Q: How can a small protein grip a mostly helical surface where oily side chains lie among polar and charged ones? The target is arsenite methyltransferase from Acinetobacter, and the binder is a 69-residue minibinder.

Target sequence: MHKIIDIPSPINLQDSLHAIQWANEASVKRPYRQEFFAYYVSQILADFKQDIRILELGSGPGFFAYELLNAKPHIHYTAIDFSSAMHTLAQQRIATIPHSQTNFIIADFKQPHWYQILQAQRFDYVVIHQALHELRHKAHTDNFHQIIAQHVLHPDGDYFITDHLATPDGQMNNHELYMNKTEHILSLKQAQFKNIQIHLEIDGLCAFQARL

Starting binder: MIEPLYVFLRKVNDDTIVIVIRLRVRDDDGNDDYYRIYIVIRRRADDPDSFEIRIFISSFAGGNLFITL

The two are predicted to dock like this:
């Protein structure tokens, strides 16, 4: 039997100073980040339904929340992150946006029943941006996507999954942690997502858009 | 002065496109304000010969630092 050994995280994002440092460096290290946020926001703004509900998993210091709520402040936004330090930064970032309807939840989506805190609420949009690899081993992604499909995403909803693609060399060369396009698509298909599209890929960062 | 920083078009589905514009507005004193504008153009379901247009404007701070220690 092959043993699954999770890959340790190189940084403690529960530490306030590490969280601040990560947030300060993010735009410099990943200048294309705003392109992905504009893509998600574009898709959501094209939806003219009332009472749209958004869940972000691994929400970090609130960069996506800021873009989304600035554009459409009345949307219902829920954030899940295990780091209270990250949530603090996120809440400070959006503090000046009037009329925002937000819910910040401390939870670890690596735990088997993490979704129960959502109290069976379903979301029109679920976004996980550069956080899927925080499952710390690719073997956990099948179950994670099954949970999204079965308990979290509205049946008519859109699921956005963005992460670094595995590479043969360089920083994303750990193929126990990062997946290539085929692996991502197969993991989503086994969770019963039937419509899987790629609309944005920049510098090895690939966004999958999945529907049931 | 209004300076476009970028403009791109994104197809959302067969009936919907979004134009994304990022711009800088500089006043005579050299102060900069940054905006992102989303123009959503959707073919109407009840009248396929017409379009609904919605415009969303998001302000964007030139620095992206919201640090509180």
């Amino acid at each position: 039997m092959h043993k699954i050994i999770d890959i340790p995280s190189p940084i403690n994002l529960q530490d306030s100073l590490h969280a601040i440092q990560w947030a300060n460096e993010a735009s410099v290290k990943r200048p294309y980040r705003q392109e992905f946020f504009a893509y998600y926001v574009s898709q959501i703004l094209a939806d003219f339904k009332q009472d749209i509900r958004i869940l972000e998993l691994g929400s970090g210091p609130g960069f996506f929340a800021y873009e989304l709520l600035n554009a459409k402040p009345h949307i219902h936004y829920t954030a899940i992150d295990f780091s209270s330090a990250m949530h603090t930064l996120a809440q400070q970032r959006i503090a000046t946006i009037p009329h925002s309807q937000t819910n910040f939840i401390i939870a670890d989506f690596k735990q088997p029943h993490w979704y129960q805190i959502l109290q069976a609420q379903r979301f029109d949009y679920v976004v996980i941006h550069q956080a899927l690899h925080e499952l710390r081993h690719k073997a956990h992604t099948d179950n994670f996507h099954q949970i999204i499909a079965q308990h979290v995403l509205h049946p008519d909803g859109d699921y956005f999954i963005t992460d670094h693609l595995a590479t043969p060399d360089g920083q994303m060369n750990n193929h126990e942690l990062y997946m290539n396009k085929t692996e991502h698509i197969l993991s989503l298909k086994q969770a019963q997502f039937k419509n899987i599209q790629i609309h944005l890929e920049i510098d090895g960062l690939c966004a999958f858009q999945a529907r049931l | 002065m209004i300076e476009p920083l970028y403009v791109f078009l994104r197809k959302v589905n067969d009936d919907t496109i979004v134009i994304v514009i990022r711009l800088r507005v500089r006043d005579d004193d050299g102060n900069d304000d940054y905006y992102r504008i989303y123009i959503v153009i959707r073919r109407r379901a009840d009248d396929p010969d017409s379009f609904e247009i919605r415009i969303f404007i998001s302000s964007f701070a030139g620095g992206n630092l919201f640090i509180t220690l």

A: The binder lays its strands across those helices and the adjoining loops. Every structure and outcome here is a computed prediction, not a laboratory measurement. Each step is compared with the parent, meaning the best design so far.

Q: Is a gain, a loss or no change predicted from the binder replacements V40R and F56W together?

A: A loss. In the parent, V40 on strand 3 touches target L45, A46 and F48, while F56 on strand 4 meets target L45. The variant has no reliable pose. Either added charge or added bulk could upset this nonpolar patch, and this step cannot separate them.

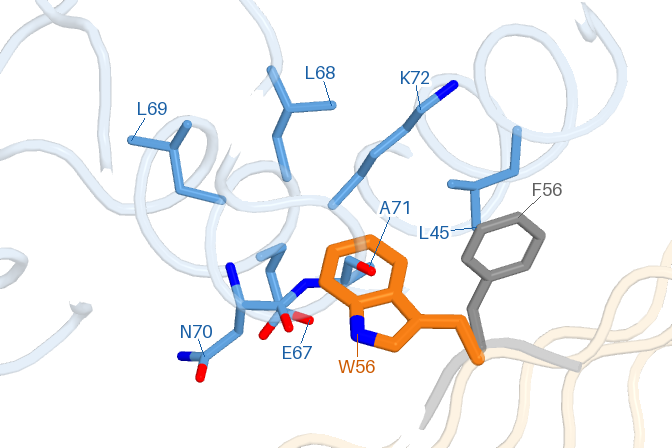
F56W, with the variant overlaid on the parent's pose, shows the old side chain in gray, the new in orange, and target residues including L45, N70 and A71 in blue. Throughout, dashed lines are the polar contacts of just the one model drawn; only those that persist from model to model count as bonds in the text.

Q: Is predicted binding worse or better with F56M?

A: Worse. The ring that rests on target L45 becomes a flexible chain, and the binder can no longer be placed with confidence. Methionine is also nonpolar, so the shape of phenylalanine probably matters.

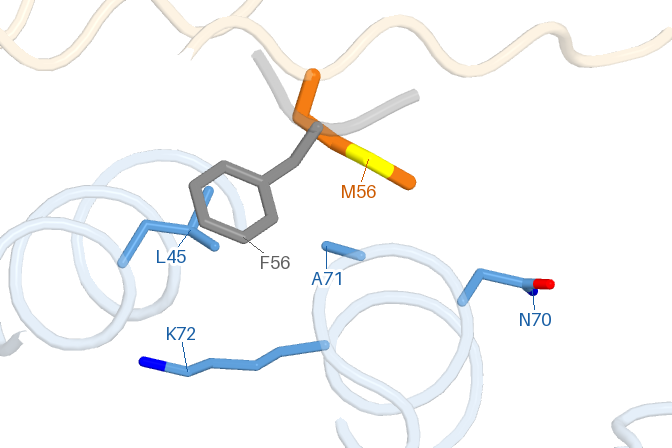
F56M is shown with target L45, N70, A71 and K72.

Q: Does L69F tighten or loosen the modelled complex?

A: Neither; it is about the same. This position ends binder strand 5, and neither leucine nor phenylalanine keeps a contact with the target.

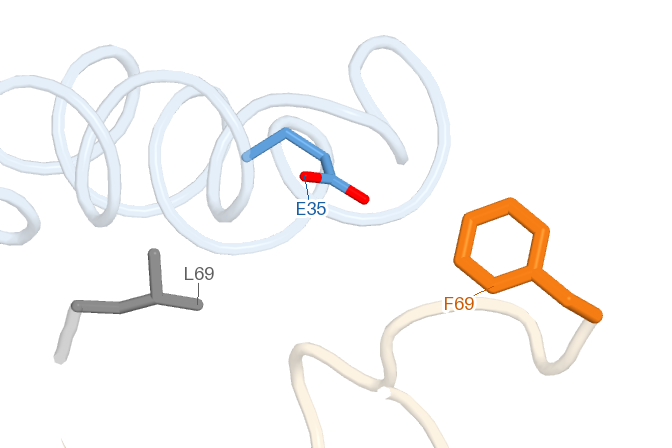
L69F is shown with target E35, the old binder overlaid on the new pose.

Q: How does I67V rate in the prediction: helpful, harmful or neutral?

A: Neutral. Also on strand 5, this side chain has no lasting target contact before or after, so trimming a methyl group apparently costs little.

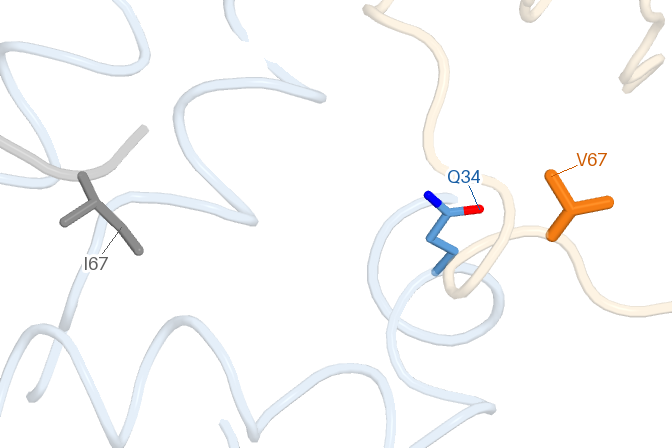
I67V is shown with target Q34, the old binder overlaid on the new pose.

Q: After F60R, is the binder expected to bind more or less avidly?

A: Less avidly, it seems. F60 sits in a binder loop against target Q34. With arginine, no dependable pose emerges, so the contacts cannot say whether the missing ring or the new positive charge is responsible.

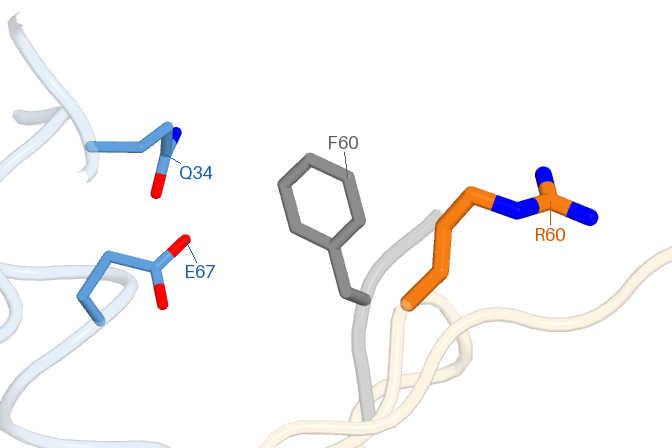
F60R is shown with target Q34 and E67.

Q: If F56S and T68Q are made together, does predicted binding suffer?

A: Yes, it suffers, and the pose becomes uncertain. Binder T68 on strand 5 has no regular target partner, whereas F56 covers target L45. Small, polar serine is the likelier culprit given the F56M result, though its effect is not isolated.

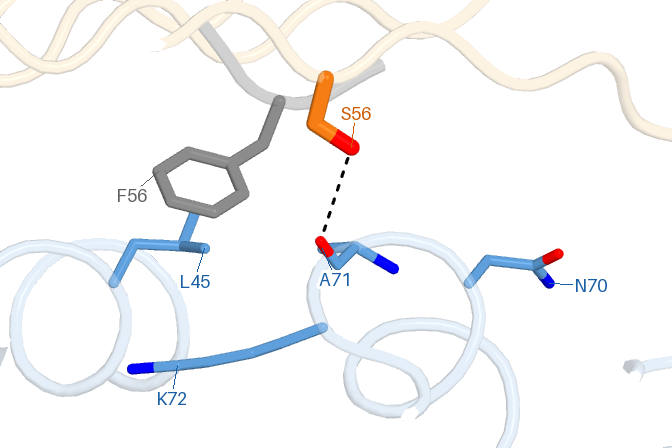
F56S is shown with target L45, N70, A71 and K72.

Q: Gain, loss or no change in the model from R36K?

A: Essentially no change. On strand 3, arginine forms a hydrogen bond to target Q34 and a salt bridge to target E67. Lysine keeps only the bridge, while binder F8 picks up target A38. The hydrogen bond seems dispensable, or its loss is offset.

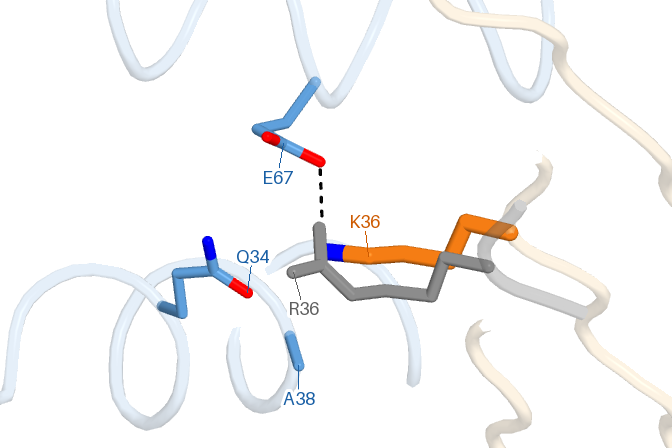
R36K is shown with target Q34, A38 and E67.

Q: Is computed binding worse or better with V40R alone?

A: Worse, with no trustworthy pose. Valine fits against target L45, A46 and F48, a patch that probably accommodates a long, charged side chain poorly. This replacement is damaging even without F56W.

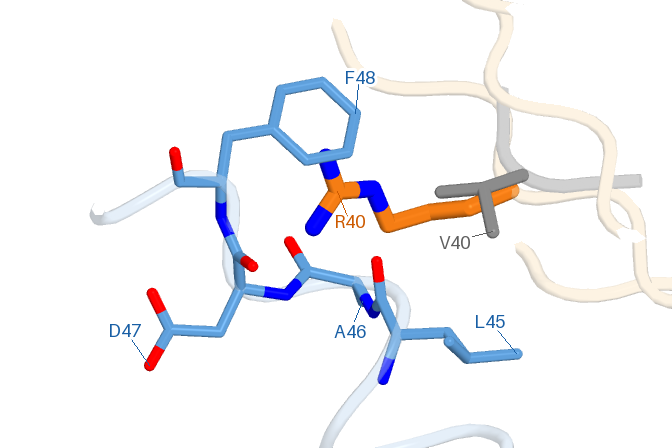
V40R is shown with target L45, A46, D47 and F48, the variant overlaid on the parent's pose.

Q: In the model, does L65F tighten or loosen the complex?

A: Neither, so the starting design remains the parent. This strand 5 position has no consistent target contact with either side chain, presumably leaving the ring nothing to cover.

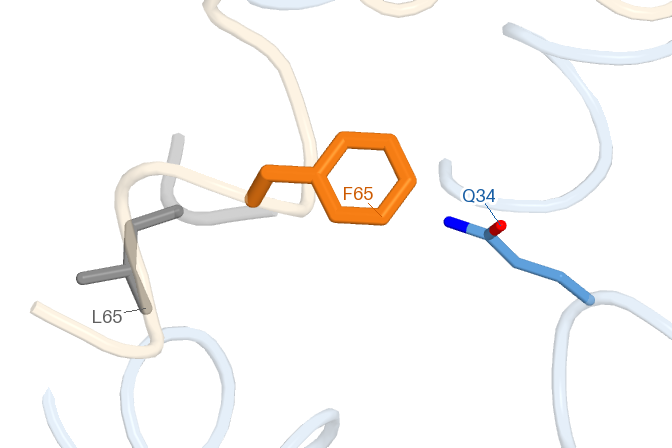
L65F is shown with target Q34, the old binder overlaid on the new pose.

Q: Is R10F predicted to help, hurt or be neutral?

A: It helps greatly, and this variant becomes the parent. On strand 1, arginine touches only target Y39, but phenylalanine reaches target A38 and S42 as well. Binder Y6 also gains target Q34, and binder F8 gains target E35. An uncharged ring plausibly suits this helix face and lets the strand settle against it.

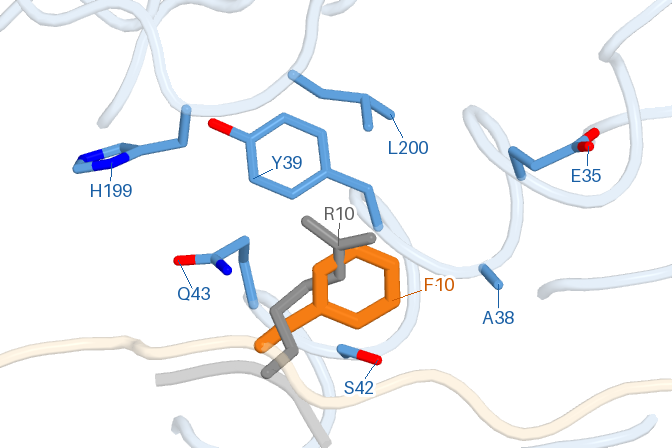
R10F is shown with target residues including A38, Y39 and S42.

Q: After A61L, is modelled binding more or less avid?

A: Apparently neither. The loop alanine only grazes target Y66, and leucine, despite its longer reach, finds no stable partner.

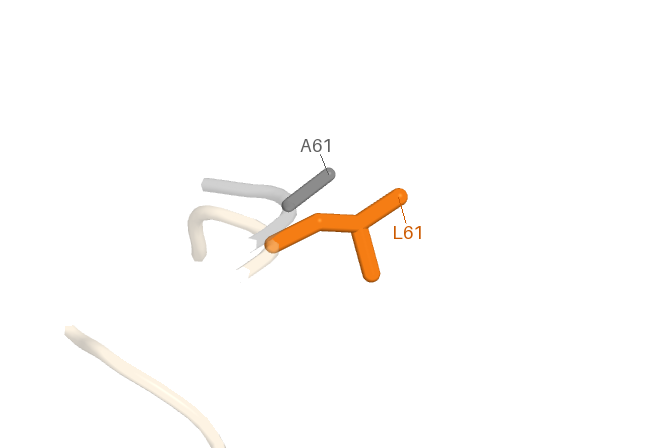
A61L is shown with no target residue near enough to draw.

Q: Would predicted binding suffer with V12M and L65P?

A: Yes, it would. On strand 1, valine meets target Q43 and A46; methionine keeps Q43 but trades A46 for target Y39 and S42, while binder F10 loses S42. Position 65 stays out of steady contact, but proline could distort strand 5. Crowding, backbone strain or both may be responsible.

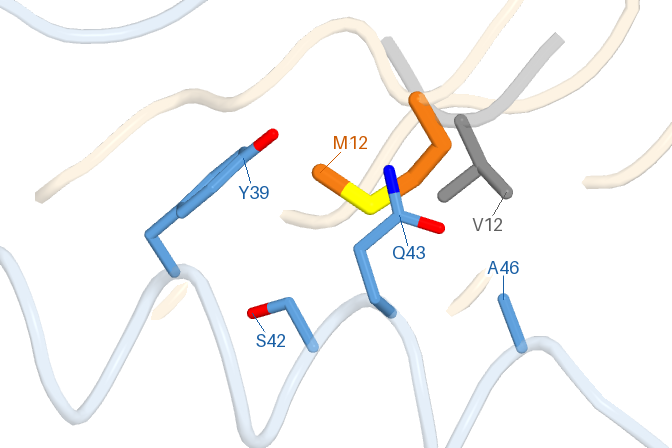
V12M is shown with target Y39, S42, Q43 and A46.

Q: Is there a computed gain, loss or no change from R54F with L65Y?

A: No real change, although the pose shifts. Position 54 on strand 4 touches target F48 either way, and position 65 still lacks a partner. Binder R36 gains target A38 and binder F56 gains target F48, but binder Y6 loses target Q34 and binder F10 loses target A38 and S42. These changes may cancel.

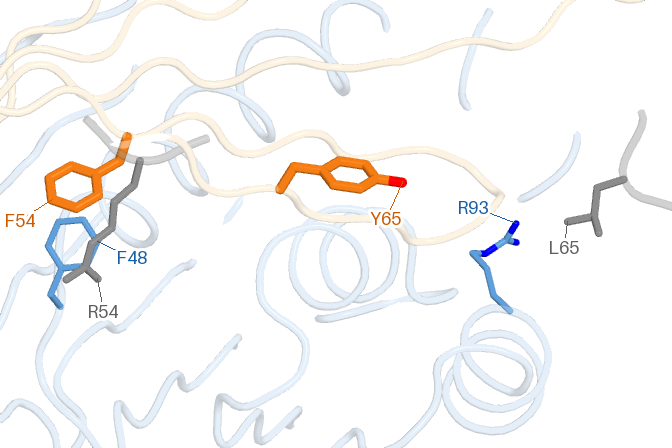
R54F and L65Y are shown with target F48 and R93.

Q: Is predicted binding worse or better with R42K and F60D?

A: Better, and both carry forward. On strand 3, lysine preserves arginine's hydrogen bond to the target A46 backbone and its contact with target F48. In this parent F60 rests on target Y66, which aspartate only brushes. Binder R36, Y38 and N64 gain packing against target E67, A38 and P73 respectively, while binder F10 loses target S42. The benefit may come from this resettling, and neither replacement can be credited alone.

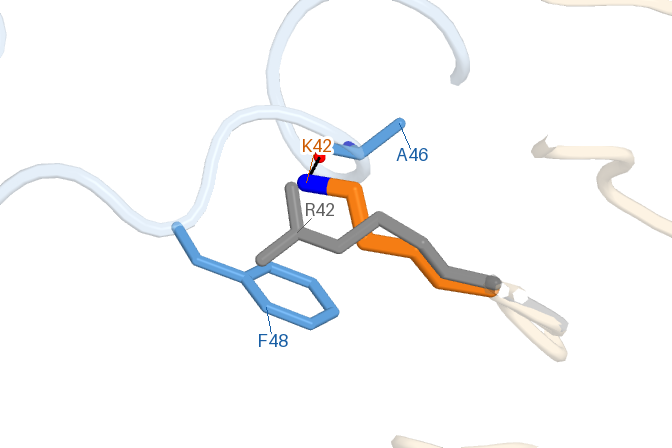
R42K is shown with target A46 and F48.

Q: Do Y6F and R54L tighten or loosen the modelled complex?

A: Neither. On strand 1, phenylalanine keeps target Q34 and adds E35 and A38, while leucine at 54 retains target F48. Binder F8 and F10 trade target A38 for L200. Target Q43 loses binder V12 but gains a hydrogen bond with the binder's K11 backbone. Contact seems merely redistributed.

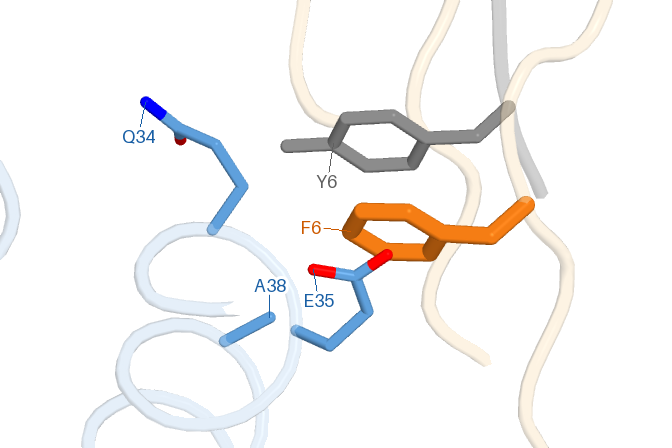
Y6F is shown with target Q34, E35 and A38.

Q: How do R36T and S58H rate in the prediction: helpful, harmful or neutral?

A: Neutral. Threonine gives up the packing and salt bridge with target E67 and hydrogen-bonds to target Q34. On strand 4, histidine meets target N70 as serine does. Binder N64 leaves target P73 for a hydrogen bond to the N70 backbone. The salt bridge appears replaceable in this combination.

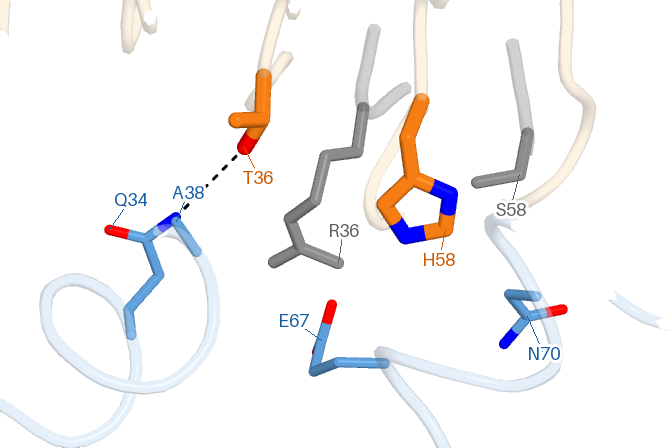
S58H and R36T are shown with target Q34, A38, E67 and N70.

Q: After R54P, is binding expected to be more or less avid?

A: Far less avid, it seems. Proline still touches target F48, but binder K42 loses its hydrogen bond to target A46, binder N64 leaves target P73, and binder D60 comes near the like charge of target E67. Since phenylalanine and leucine are tolerated here in paired replacements, the likely problem is proline's constrained backbone and missing amide hydrogen disrupting strand 4.

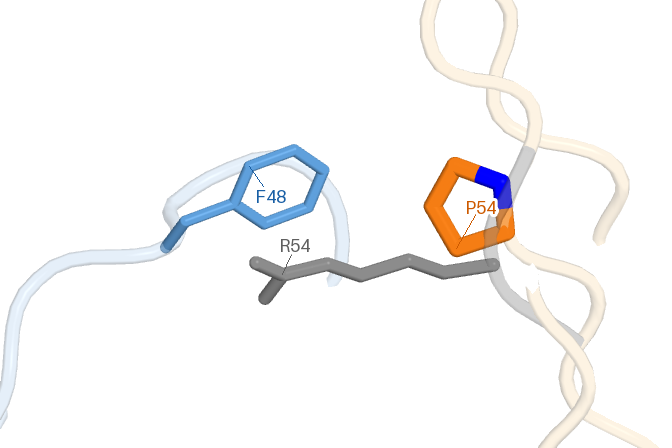
R54P is shown with target F48.

Q: Would predicted binding suffer with F66E?

A: No, it actually improves, and the replacement is kept. On strand 5, the parent's phenylalanine has no persistent target contact, whereas glutamate forms a salt bridge with target K72. Binder D60 gains a hydrogen bond to target Y66, although binder Y38 loses target A38. A complementary charge probably serves this spot better than an idle ring.

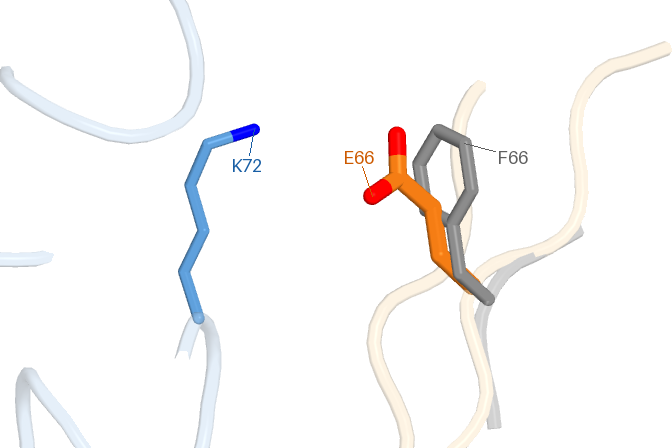
F66E is shown with target K72.

Q: Which design ranks best overall?

A: The one carrying R10F, R42K, F60D and F66E. It ranks far above the start, with a confidently predicted interface.

Its sequence: MIEPLYVFLFKVNDDTIVIVIRLRVRDDDGNDDYYRIYIVIKRRADDPDSFEIRIFISSDAGGNLEITL

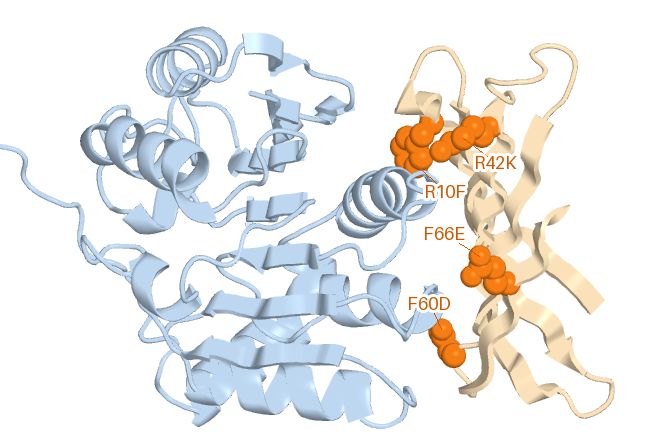
The whole final complex shows the target in pale blue and the binder in pale orange, with side chains that differ from the start as orange spheres.

Q: What does this target want from a binder?

A: The predictions favor a largely nonpolar center: binder Y38, V40 and F56 around target L45, F10 against target A38 and Y39, and V12 beside target A46. Compact valine suits position 40, and phenylalanine suits 10 and 56.

Around that center they favor polar partners: glutamate at binder 66 for target K72, and lysine or arginine at 42 for the target A46 backbone. Aspartate at 60 reaches target Y66, though it is only assessed alongside K42. Binder positions 36 and 54 accept several side chains, and nonpolar swaps at 61, 65, 67 and 69 offer little.

They disfavor arginine at 40 and, in the starting design, at 60, as well as giving up phenylalanine at 56. Proline within a strand also looks risky, most clearly at 54, where keeping the local contact does not preserve the wider interface.